# A nanobody against an Actinoplanes LppP/LprE lipoprotein

The starting design is a 123-residue nanobody that sits against an LppP/LprE lipoprotein from Actinoplanes, mainly through CDR2 and the neighbouring framework. Every structure here is predicted, and every binding outcome is inferred from those structures, not measured.

Target sequence: MTIPHLRVPRLLRHCAVAVTCLLPATAAVAHAAPQSPPPADETTTAPAPPAKLSPAQRKVLTDATRRFRDVDEALAAGYLATDQCVPGMGWHYAHPGLSAGDAIDPVWPEVLLYVPGRDGTPRLVGVEYFKADADQDLNTDTDRPTLFGHPFDGPMAGHEMPPGAPPMPAHYDLHVWLYLTNPAGQLTNENPRIICP

Starting nanobody: DVQLVESGGGLVQPGGSLRLSCAASGFTYDEAIVGWFRQAPGKEREFIGAIFLILGMRFYAVSEWGRFTISRDNSKNTLYLQMNSLRPEDTAVYYCAANPEPSIFSVATVMYWGQGTLVTVSS

This is the structural model for those sequences.
């Protein structure tokens, strides 16, 4: 079954809508009665969204990924272990084909995160999304992806590469701790509850 | 045009070590997944490990973690499998495998196989 070859759905109607995030100049109109050196942002600009998904967004991800609680389902879908358990992150099971692409699909994360269970059987704790930086310039972020509006971390330099391999590209990533709560934040890269034996 | 030729198999004592080689040619390495599988007598062929070169990722079957190491010699287009702490249940024919483009890397989806090299671990 070749679901990773998503039949090309031109993401057609996403483009037109994000029209004018740039209206704020008009919104500051009525409130500056005296003289307000105070930052106008403070009152009407919402704080950055909390670092967590809504229940509905989380459900989309858990519905798509709960089958991977059985690691054999992940292997059958093309995910392969890249490391041993790393404190704070676990085992990374990466999908080579998805990782080489540049599309972000919430229901097909590029990486699944596991820890050893009590009997050594891998237990799914979260997922990770990955995208190479299109312009390879660490000083620009015009192609920063989002997941449900949450920006990815990065851009960041690639990791050490095997001899003779091309350099790992600069990239963005985002960790989502779906199955083991991260007290530092659901979307924060390291989860202090990840303990490796 | 893709060719994979394994070598280095043989008889080894339990606890010993062995290094397998796979000479590879006929494809562009920077987009390929290349790796090792094995097939013990009477069993299905199973994944051991791979390198996905464009992202520098190494992959291993969890059951073999720590005992087996995959490496590559850039100057010779040669993939290696270093096997340590060998056990009788490691007795199998070991196959080099390659997919020239990123794809699922499993027995059903591997495009190119080598001829295999026999490893026997005597008890």
């Amino acid at each position: 079954m070749t679901i990773p070859h998503l039949r090309v759905p031109r993401l057609l109607r996403h483009c037109a809508v994000a029209v004018t995030c740039l209206l704020p100049a008009t919104a500051a109109v009525a409130h500056a009665a005296p003289q307000s050196p105070p930052p106008a942002d403070e009152t009407t600009t919402a704080p950055a969204p909390p670092a967590k998904l809504s229940p509905a967004q989380r459900k989309v991800l858990t519905d798509a990924t709960r089958r991977f609680r059985d690691v054999d389902e992940a292997l059958a879908a093309g995910y392969l272990a890249t490391d041993q358990c790393v404190p704070g992150m676990g085992w990374h099971y990466a999908h080579p084909g998805l990782s080489a692409g540049d599309a972000i699909d919430p229901v097909w994360p590029e990486v699944l995160l596991y820890v050893p269970g009590r009997d050594g059987t891998p237990r799914l704790v979260g997922v990770e999304y990955f995208k190479a930086d299109a312009d390879q310039d660490l000083n620009t972020d015009t192609d920063r992806p989002t997941l449900f509006g949450h920006p990815f971390d990065g851009p960041m330099a690639g990791h050490e590469m095997p001899p003779g391999a091309p350099p790992m590209p600069a990239h963005y990533d985002l960790h989502v701790w779906l199955y083991l709560t991260n007290p530092a934040g659901q979307l924060t890269n390291e989860n202090p509850r990840i303990i490796c034996p | 045009d893709v060719q994979l030729v394994e070598s280095g198999g043989g008889l080894v004592q339990p606890g010993g070590s062995l290094r397998l080689s796979c000479a590879a040619s006929g494809f562009t390495y920077d987009e390929a997944i290349v790796g090792w599988f094995r097939q013990a007598p009477g069993k299905e062929r199973e994944f051991i490990g791979a390198i996905f070169l464009i992202l520098g990722m190494r992959f291993y079957a969890v059951s073999e973690w720590g005992r087996f190491t995959i490496s590559r010699d850039n100057s010779k287009n040669t993939l290696y499998l270093q096997m340590n702490s060998l056990r009788p249940e490691d007795t199998a024919v070991y196959y080099c495998a390659a997919n020239p483009e990123p794809s699922i890397f499993s027995v059903a989806t591997v495009m190119y196989w080598g001829q295999g090299t026999l490893v026997t671990v005597s008890s």

Numbering is sequential along each chain and follows no antibody scheme. The binder's I33, F52 and F59 gather around the target's P96, on a short helix whose S99 and A100 are covered by binder F52, L55, M57 and P102. Along the target loop from G78 to Q84 lie binder I104, F47, F59, Y60 and W65, with Y60 making a backbone hydrogen bond to target A81. Binder L55 and R58 also reach a proline-rich target loop, M161 to P169.

Each mutant is built on the best design so far, the incumbent, and compared with it.

## Around the target's short helix

The first mutant combines L53I in CDR2 with P102E in CDR3. L53 only grazes target P166, while P102 rests on target A100. Predicted engagement of the target wanes sharply, and no reliable pose emerges. A carboxylate is probably a poor partner for an alanine methyl group, though the two substitutions cannot be separated here.

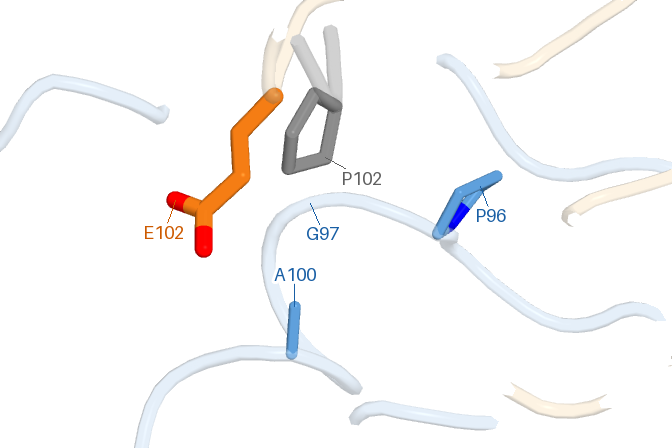
P102E laid onto the earlier pose near target P96, G97 and A100, with the old side chain gray, the new one orange and target residues blue. Here and below, any dashes link polar atoms that lie close in one sampled model; the text counts only contacts that most of the models share.

Next come L55E and G56F, neighbours in CDR2. L55 lies against target S99 and P169, and G56 just brushes target M161. The binding outlook is likely negative, with the nanobody's placement left uncertain. The glutamate may put a charge where leucine was sheltered from water, and the phenyl ring may need more room than the glycine site offers.

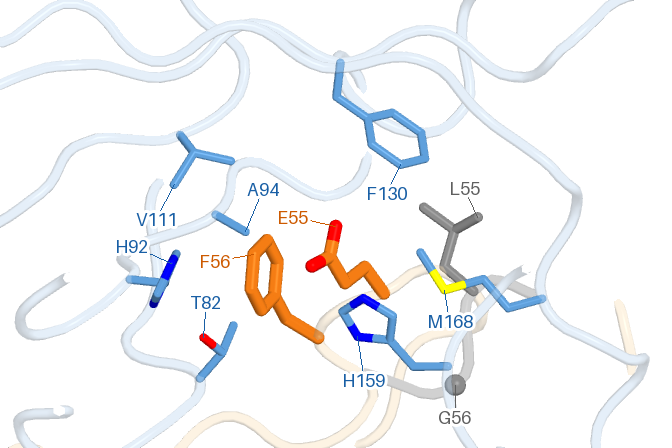
L55E and G56F laid onto the earlier pose, with target residues including F130, H159 and M168.

P102S changes only the CDR3 proline that sits on target A100. From the prediction, it seems that this mutant binds less strongly than the incumbent. It has no dependable pose, but the loss belongs to this one position. Proline offers a nonpolar ring and restrains the backbone, and serine plausibly gives up both advantages.

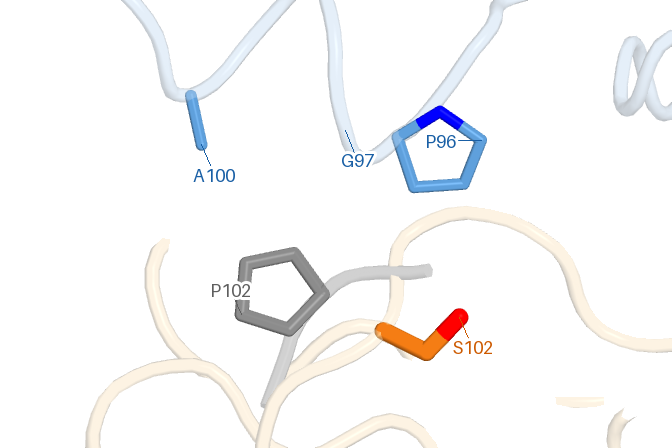
P102S superposed on the earlier pose, beside target P96, G97 and A100.

D30V alters a CDR1 residue with no consistent target contact, and comes with L55M, at the leucine touching target S99 and P169. Under this pair, modelled binding is much worse, and the complex has no well-defined arrangement. Methionine is still hydrophobic, so leucine's branched shape may matter, although an indirect effect of D30V remains possible.

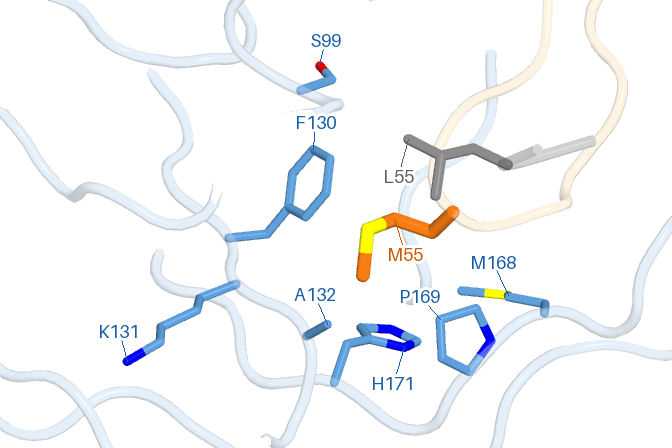
L55M among target residues including S99, F130, M168 and P169.

F52E and L55D put two acids into CDR2, where F52 covers target P96 and A100 and L55 meets target S99 and P169. What they produce is far weaker predicted binding, with no trustworthy pose. The likely trouble is that carboxylates are costly to strip of water, and these target residues offer no positive charge in return.

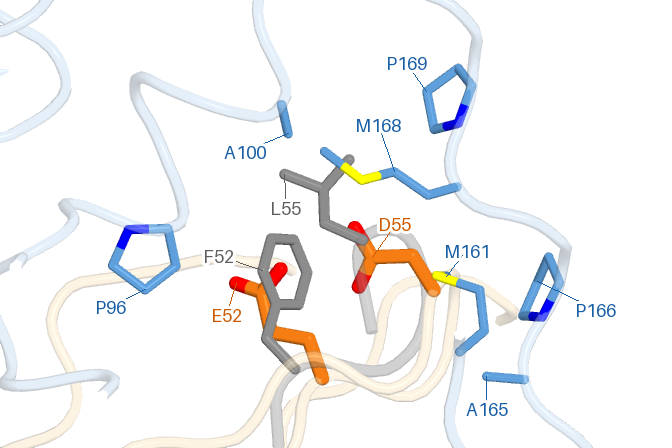
F52E and L55D laid onto the earlier pose, with target P96, A100 and residues of the M161 to P169 loop.

M57I is a single substitution at the CDR2 methionine lying against target S99. Computed engagement falls steeply, and the nanobody can no longer be placed with confidence. Hydrophobicity alone is apparently not enough here. Isoleucine branches next to the backbone and has a shorter reach, so it may fail to follow the path of the slender methionine.

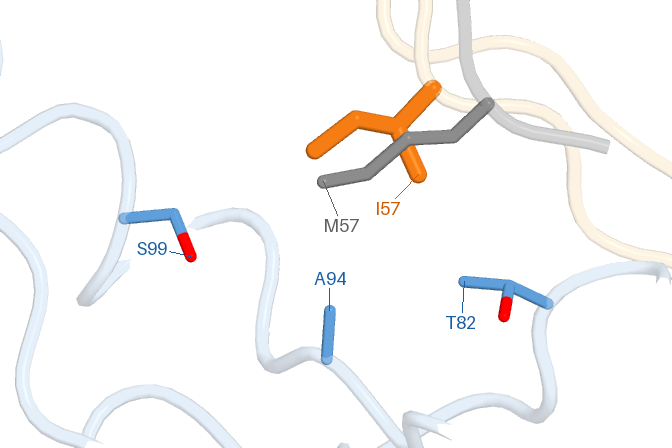
M57I beside target T82, A94 and S99.

## CDR2, CDR3 and the loops flanking the helix

I54S and I104T exchange two isoleucines for small hydroxyl-bearing residues. I54 makes only glancing contact with target P169, and I104 leans on target G78. The binding outlook is likely positive, and this mutant becomes the incumbent, carrying both substitutions forward.

S54 and T104 touch the same partners as before, while binder W65 loses a hydrogen bond to target Q84, so the contacts do not explain the gain. Perhaps smaller, polar side chains suit these edge positions, but neither can be credited alone.

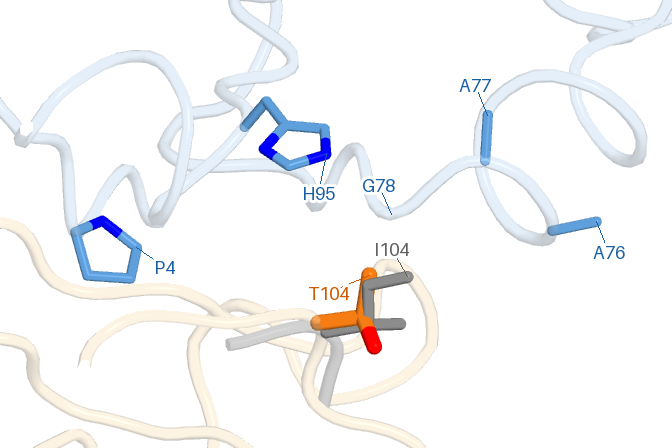
I104T with target A76, A77, G78 and H95.

P102R puts a long, positively charged side chain in place of the proline on target A100. This mutant seems, in the model, to bind far less strongly than the incumbent, and no convincing pose is found. Serine and arginine have now each cost predicted binding on their own, which suggests that the site depends on proline's compact ring or its hold on the CDR3 backbone.

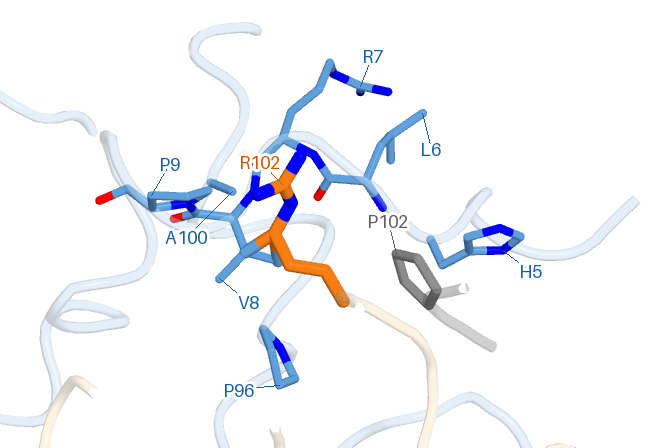
P102R with target P96, A100 and the stretch from H5 to P9.

S54M and G56L enlarge two small CDR2 residues. S54 is just within reach of target P169, while G56 skims target M161 and P166 through P169. With these substitutions, predicted binding is worse. L56 now presses on target M161, whereas M54 still hardly reaches target P169. The added packing may not repay the loss of a glycine that lets CDR2 turn close to the target loop, though M54 could share the blame.

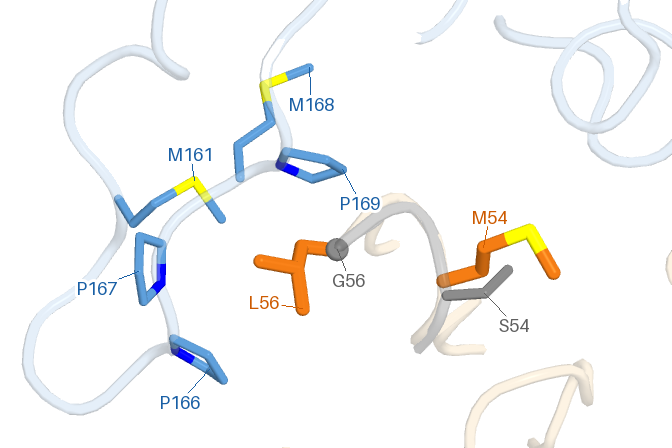
S54M and G56L beside target M161 and P166 through P169.

I33V trims the CDR1 side chain resting on target P96, and L53Y puts an aromatic ring where leucine lightly touches target P166. The expected result is much weaker binding, without a settled pose. Valine may leave the target's P96 less well covered, or tyrosine may crowd the proline-rich loop.

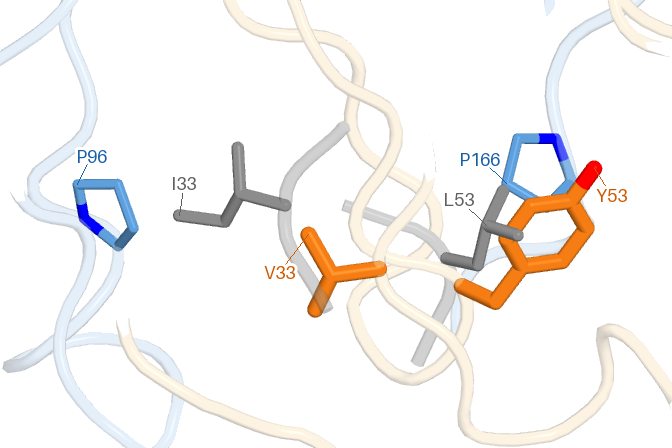
I33V and L53Y with target P96 and P166.

F52Y adds a hydroxyl to the ring over target P96 and A100, while L55W enlarges the leucine that, in this incumbent, contacts target S99, F130 and P169. Modelled engagement drops greatly, leaving no reliable structure to inspect. An indole could well be too large for the leucine's niche, and the tyrosine hydroxyl may carry a penalty of its own.

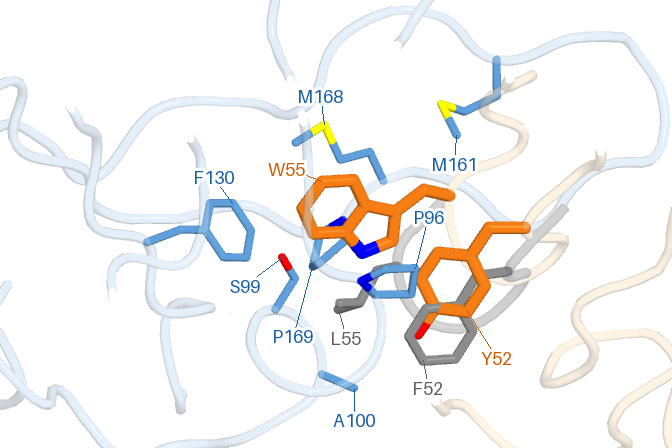
F52Y and L55W among target residues including P96, A100, F130 and P169.

L55T shortens that same leucine, set between target S99, F130 and P169, and T104Q lengthens the residue on target G78. The predicted binding outlook is strongly negative, and the pose is unresolved. Threonine is probably too short and polar to stand in for leucine, in keeping with the other mutants at position 55, but this pair does not isolate it.

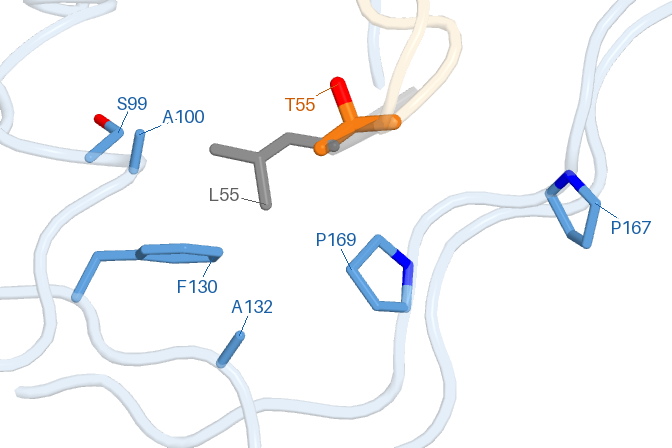
L55T laid onto the earlier pose, near target S99, A100, F130 and P169.

## The CDR3 edge near target G78

S103D and T104K place opposite charges side by side in CDR3. S103 grazes target P96 and G97, and T104 sits on target G78. It seems from the computation that this mutant binds less strongly than the incumbent.

K104 now lies against target A77, and D103 just reaches target H95. Binder P102 leaves target A100 for P96 and G97, making a backbone hydrogen bond to the latter. The loop appears to have been reseated, and its new contacts presumably do not make up for the old arrangement.

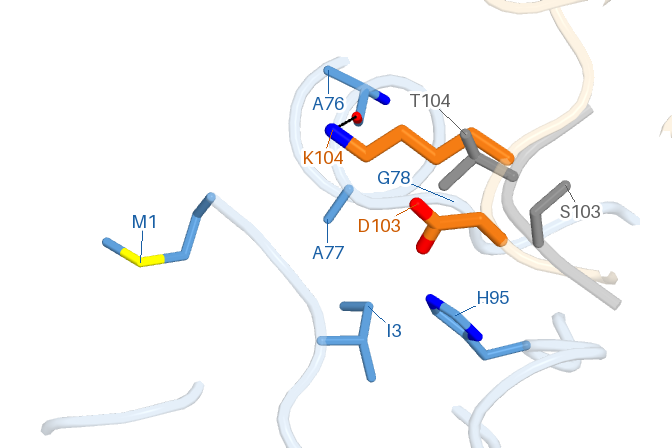
S103D and T104K with target residues including A77, G78 and H95.

L53D is paired with T104Q, replacing a leucine that brushes target P166 and the threonine on target G78. Under these substitutions, predicted binding is better, and both pass into the new incumbent.

Q104 keeps the contact with target G78 and adds a hydrogen bond to the backbone of target A77, while D53 still only grazes target P166. The reach of the glutamine amide is an attractive explanation, although aspartate may also help at a lightly buried site. The result also points to L55T as the likelier culprit in the earlier pairing with T104Q.

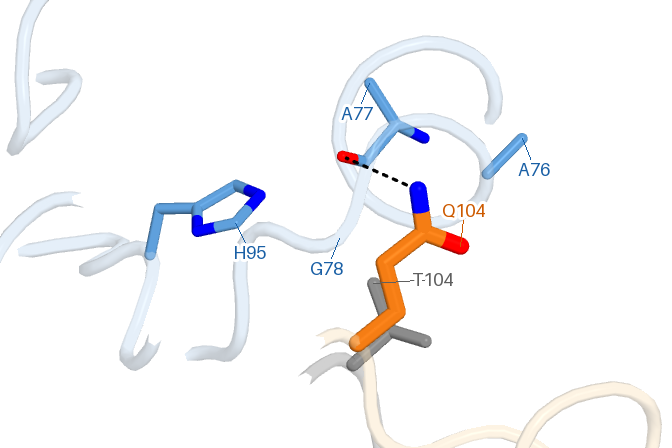
T104Q beside target A76, A77, G78 and H95.

## CDR2 between the helix and the proline-rich loop

F52Y and R58Y introduce two tyrosines. F52 covers target P96 and A100, and in this incumbent R58 lies on target A165 and hydrogen-bonds to the backbone of target G164. What the pair produces is weaker computed binding.

Y52 retains target A100 but loses P96. Y58 rests on target A165 and P166 without the arginine's hydrogen bond, while binder W65 regains its bond to target Q84. Either lost interaction could account for the decline.

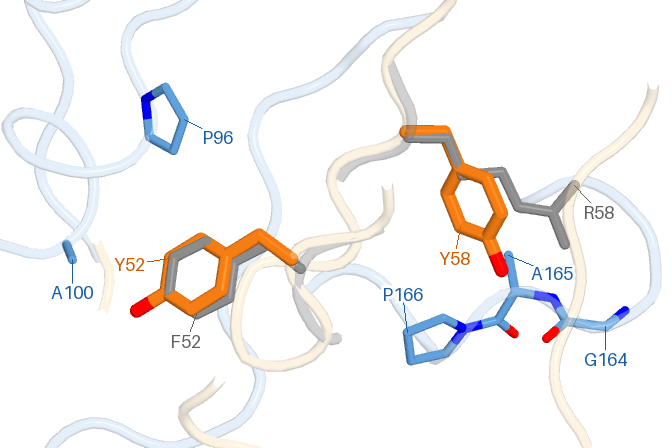
F52Y and R58Y, with the old binder laid onto the new pose, near target P96, A100 and G164 through P166.

L55S and G56S place serines where leucine currently contacts target S99 and F130 and glycine skirts target P166 through P169. Predicted engagement weakens severely, and no clear pose remains. Serine would supply little of leucine's nonpolar surface against the target's F130, and replacing the glycine may also strain the turn.

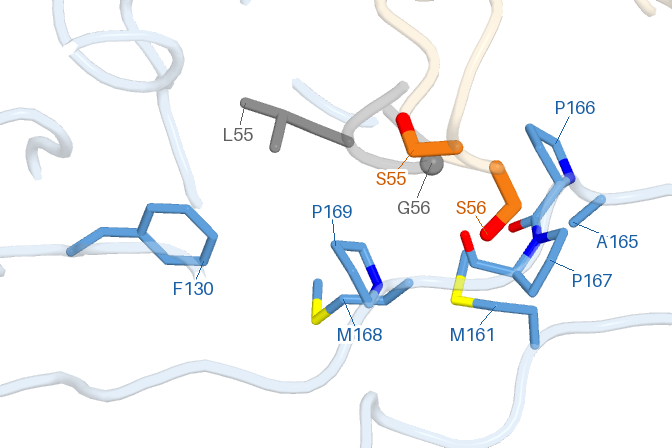
L55S and G56S laid onto the earlier pose, with target F130, M161 and A165 through P169.

F52L alone swaps the ring over target P96 and A100 for a smaller aliphatic side chain. The binding outlook is likely positive, and the mutant becomes the incumbent.

L52 keeps target P96, gives up A100, and the pose shifts. In the new arrangement, binder I51 and D53 lie against target P166, and binder R58 forms a salt bridge with target D83. Leucine plausibly preserves the nonpolar cover of the proline while letting CDR2 settle more favourably.

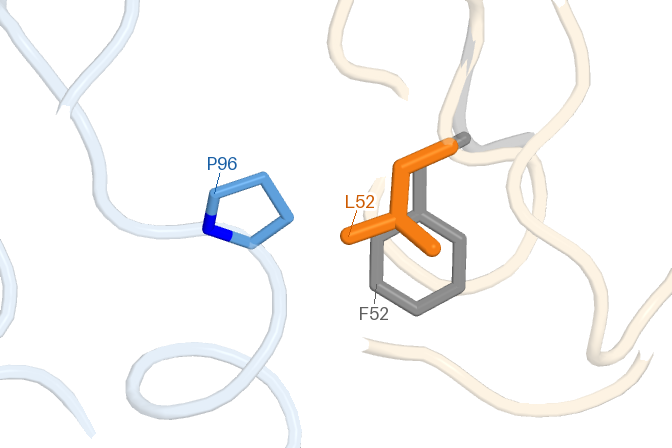
F52L beside target P96, with the old binder laid onto the new pose.

## The interface as a whole

That last mutant is the best overall, with a confidently modelled interface and far better predicted binding than the start. It carries F52L, L53D, I54S and I104Q, the last by way of threonine.

Final nanobody: DVQLVESGGGLVQPGGSLRLSCAASGFTYDEAIVGWFRQAPGKEREFIGAILDSLGMRFYAVSEWGRFTISRDNSKNTLYLQMNSLRPEDTAVYYCAANPEPSQFSVATVMYWGQGTLVTVSS

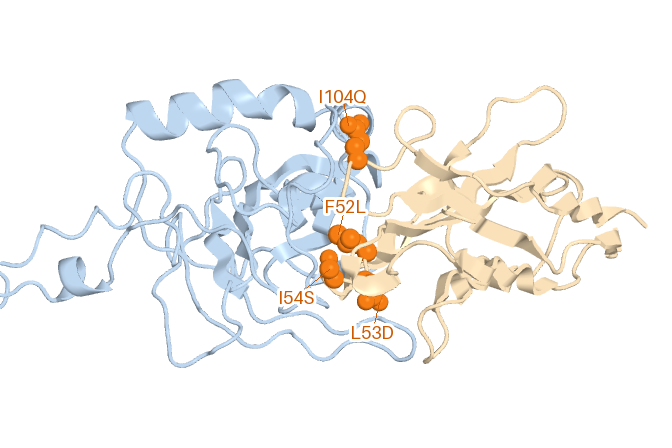
The final complex, with the target pale blue, the binder pale orange and side chains that differ from the start as orange spheres.

The predictions favor a close, nonpolar fit around the target's short helix. Binder I33, L52 and F59 cover target P96, L55 sits among target S99, A100, F130 and P169, M57 reaches target A94 and S99, and P102 rests on target A100. Single substitutions support leucine over phenylalanine at binder position 52, methionine over isoleucine at 57, and proline over serine or arginine at 102. Every mutant that changes L55 or G56 fares worse, though each carries two substitutions. Binder F47 on target L80 and the backbone bond from binder Y60 to target A81 are present at both start and finish, but are untested.

At the binder's edges, the predictions lean toward polar residues: aspartate at 53, serine at 54 and glutamine at 104, each supported only as part of a pair. They argue against charge at 52, 55 or 102, tyrosine at 52, a side chain at 56, and any assumption that one hydrophobic residue can replace another at 55 or 57.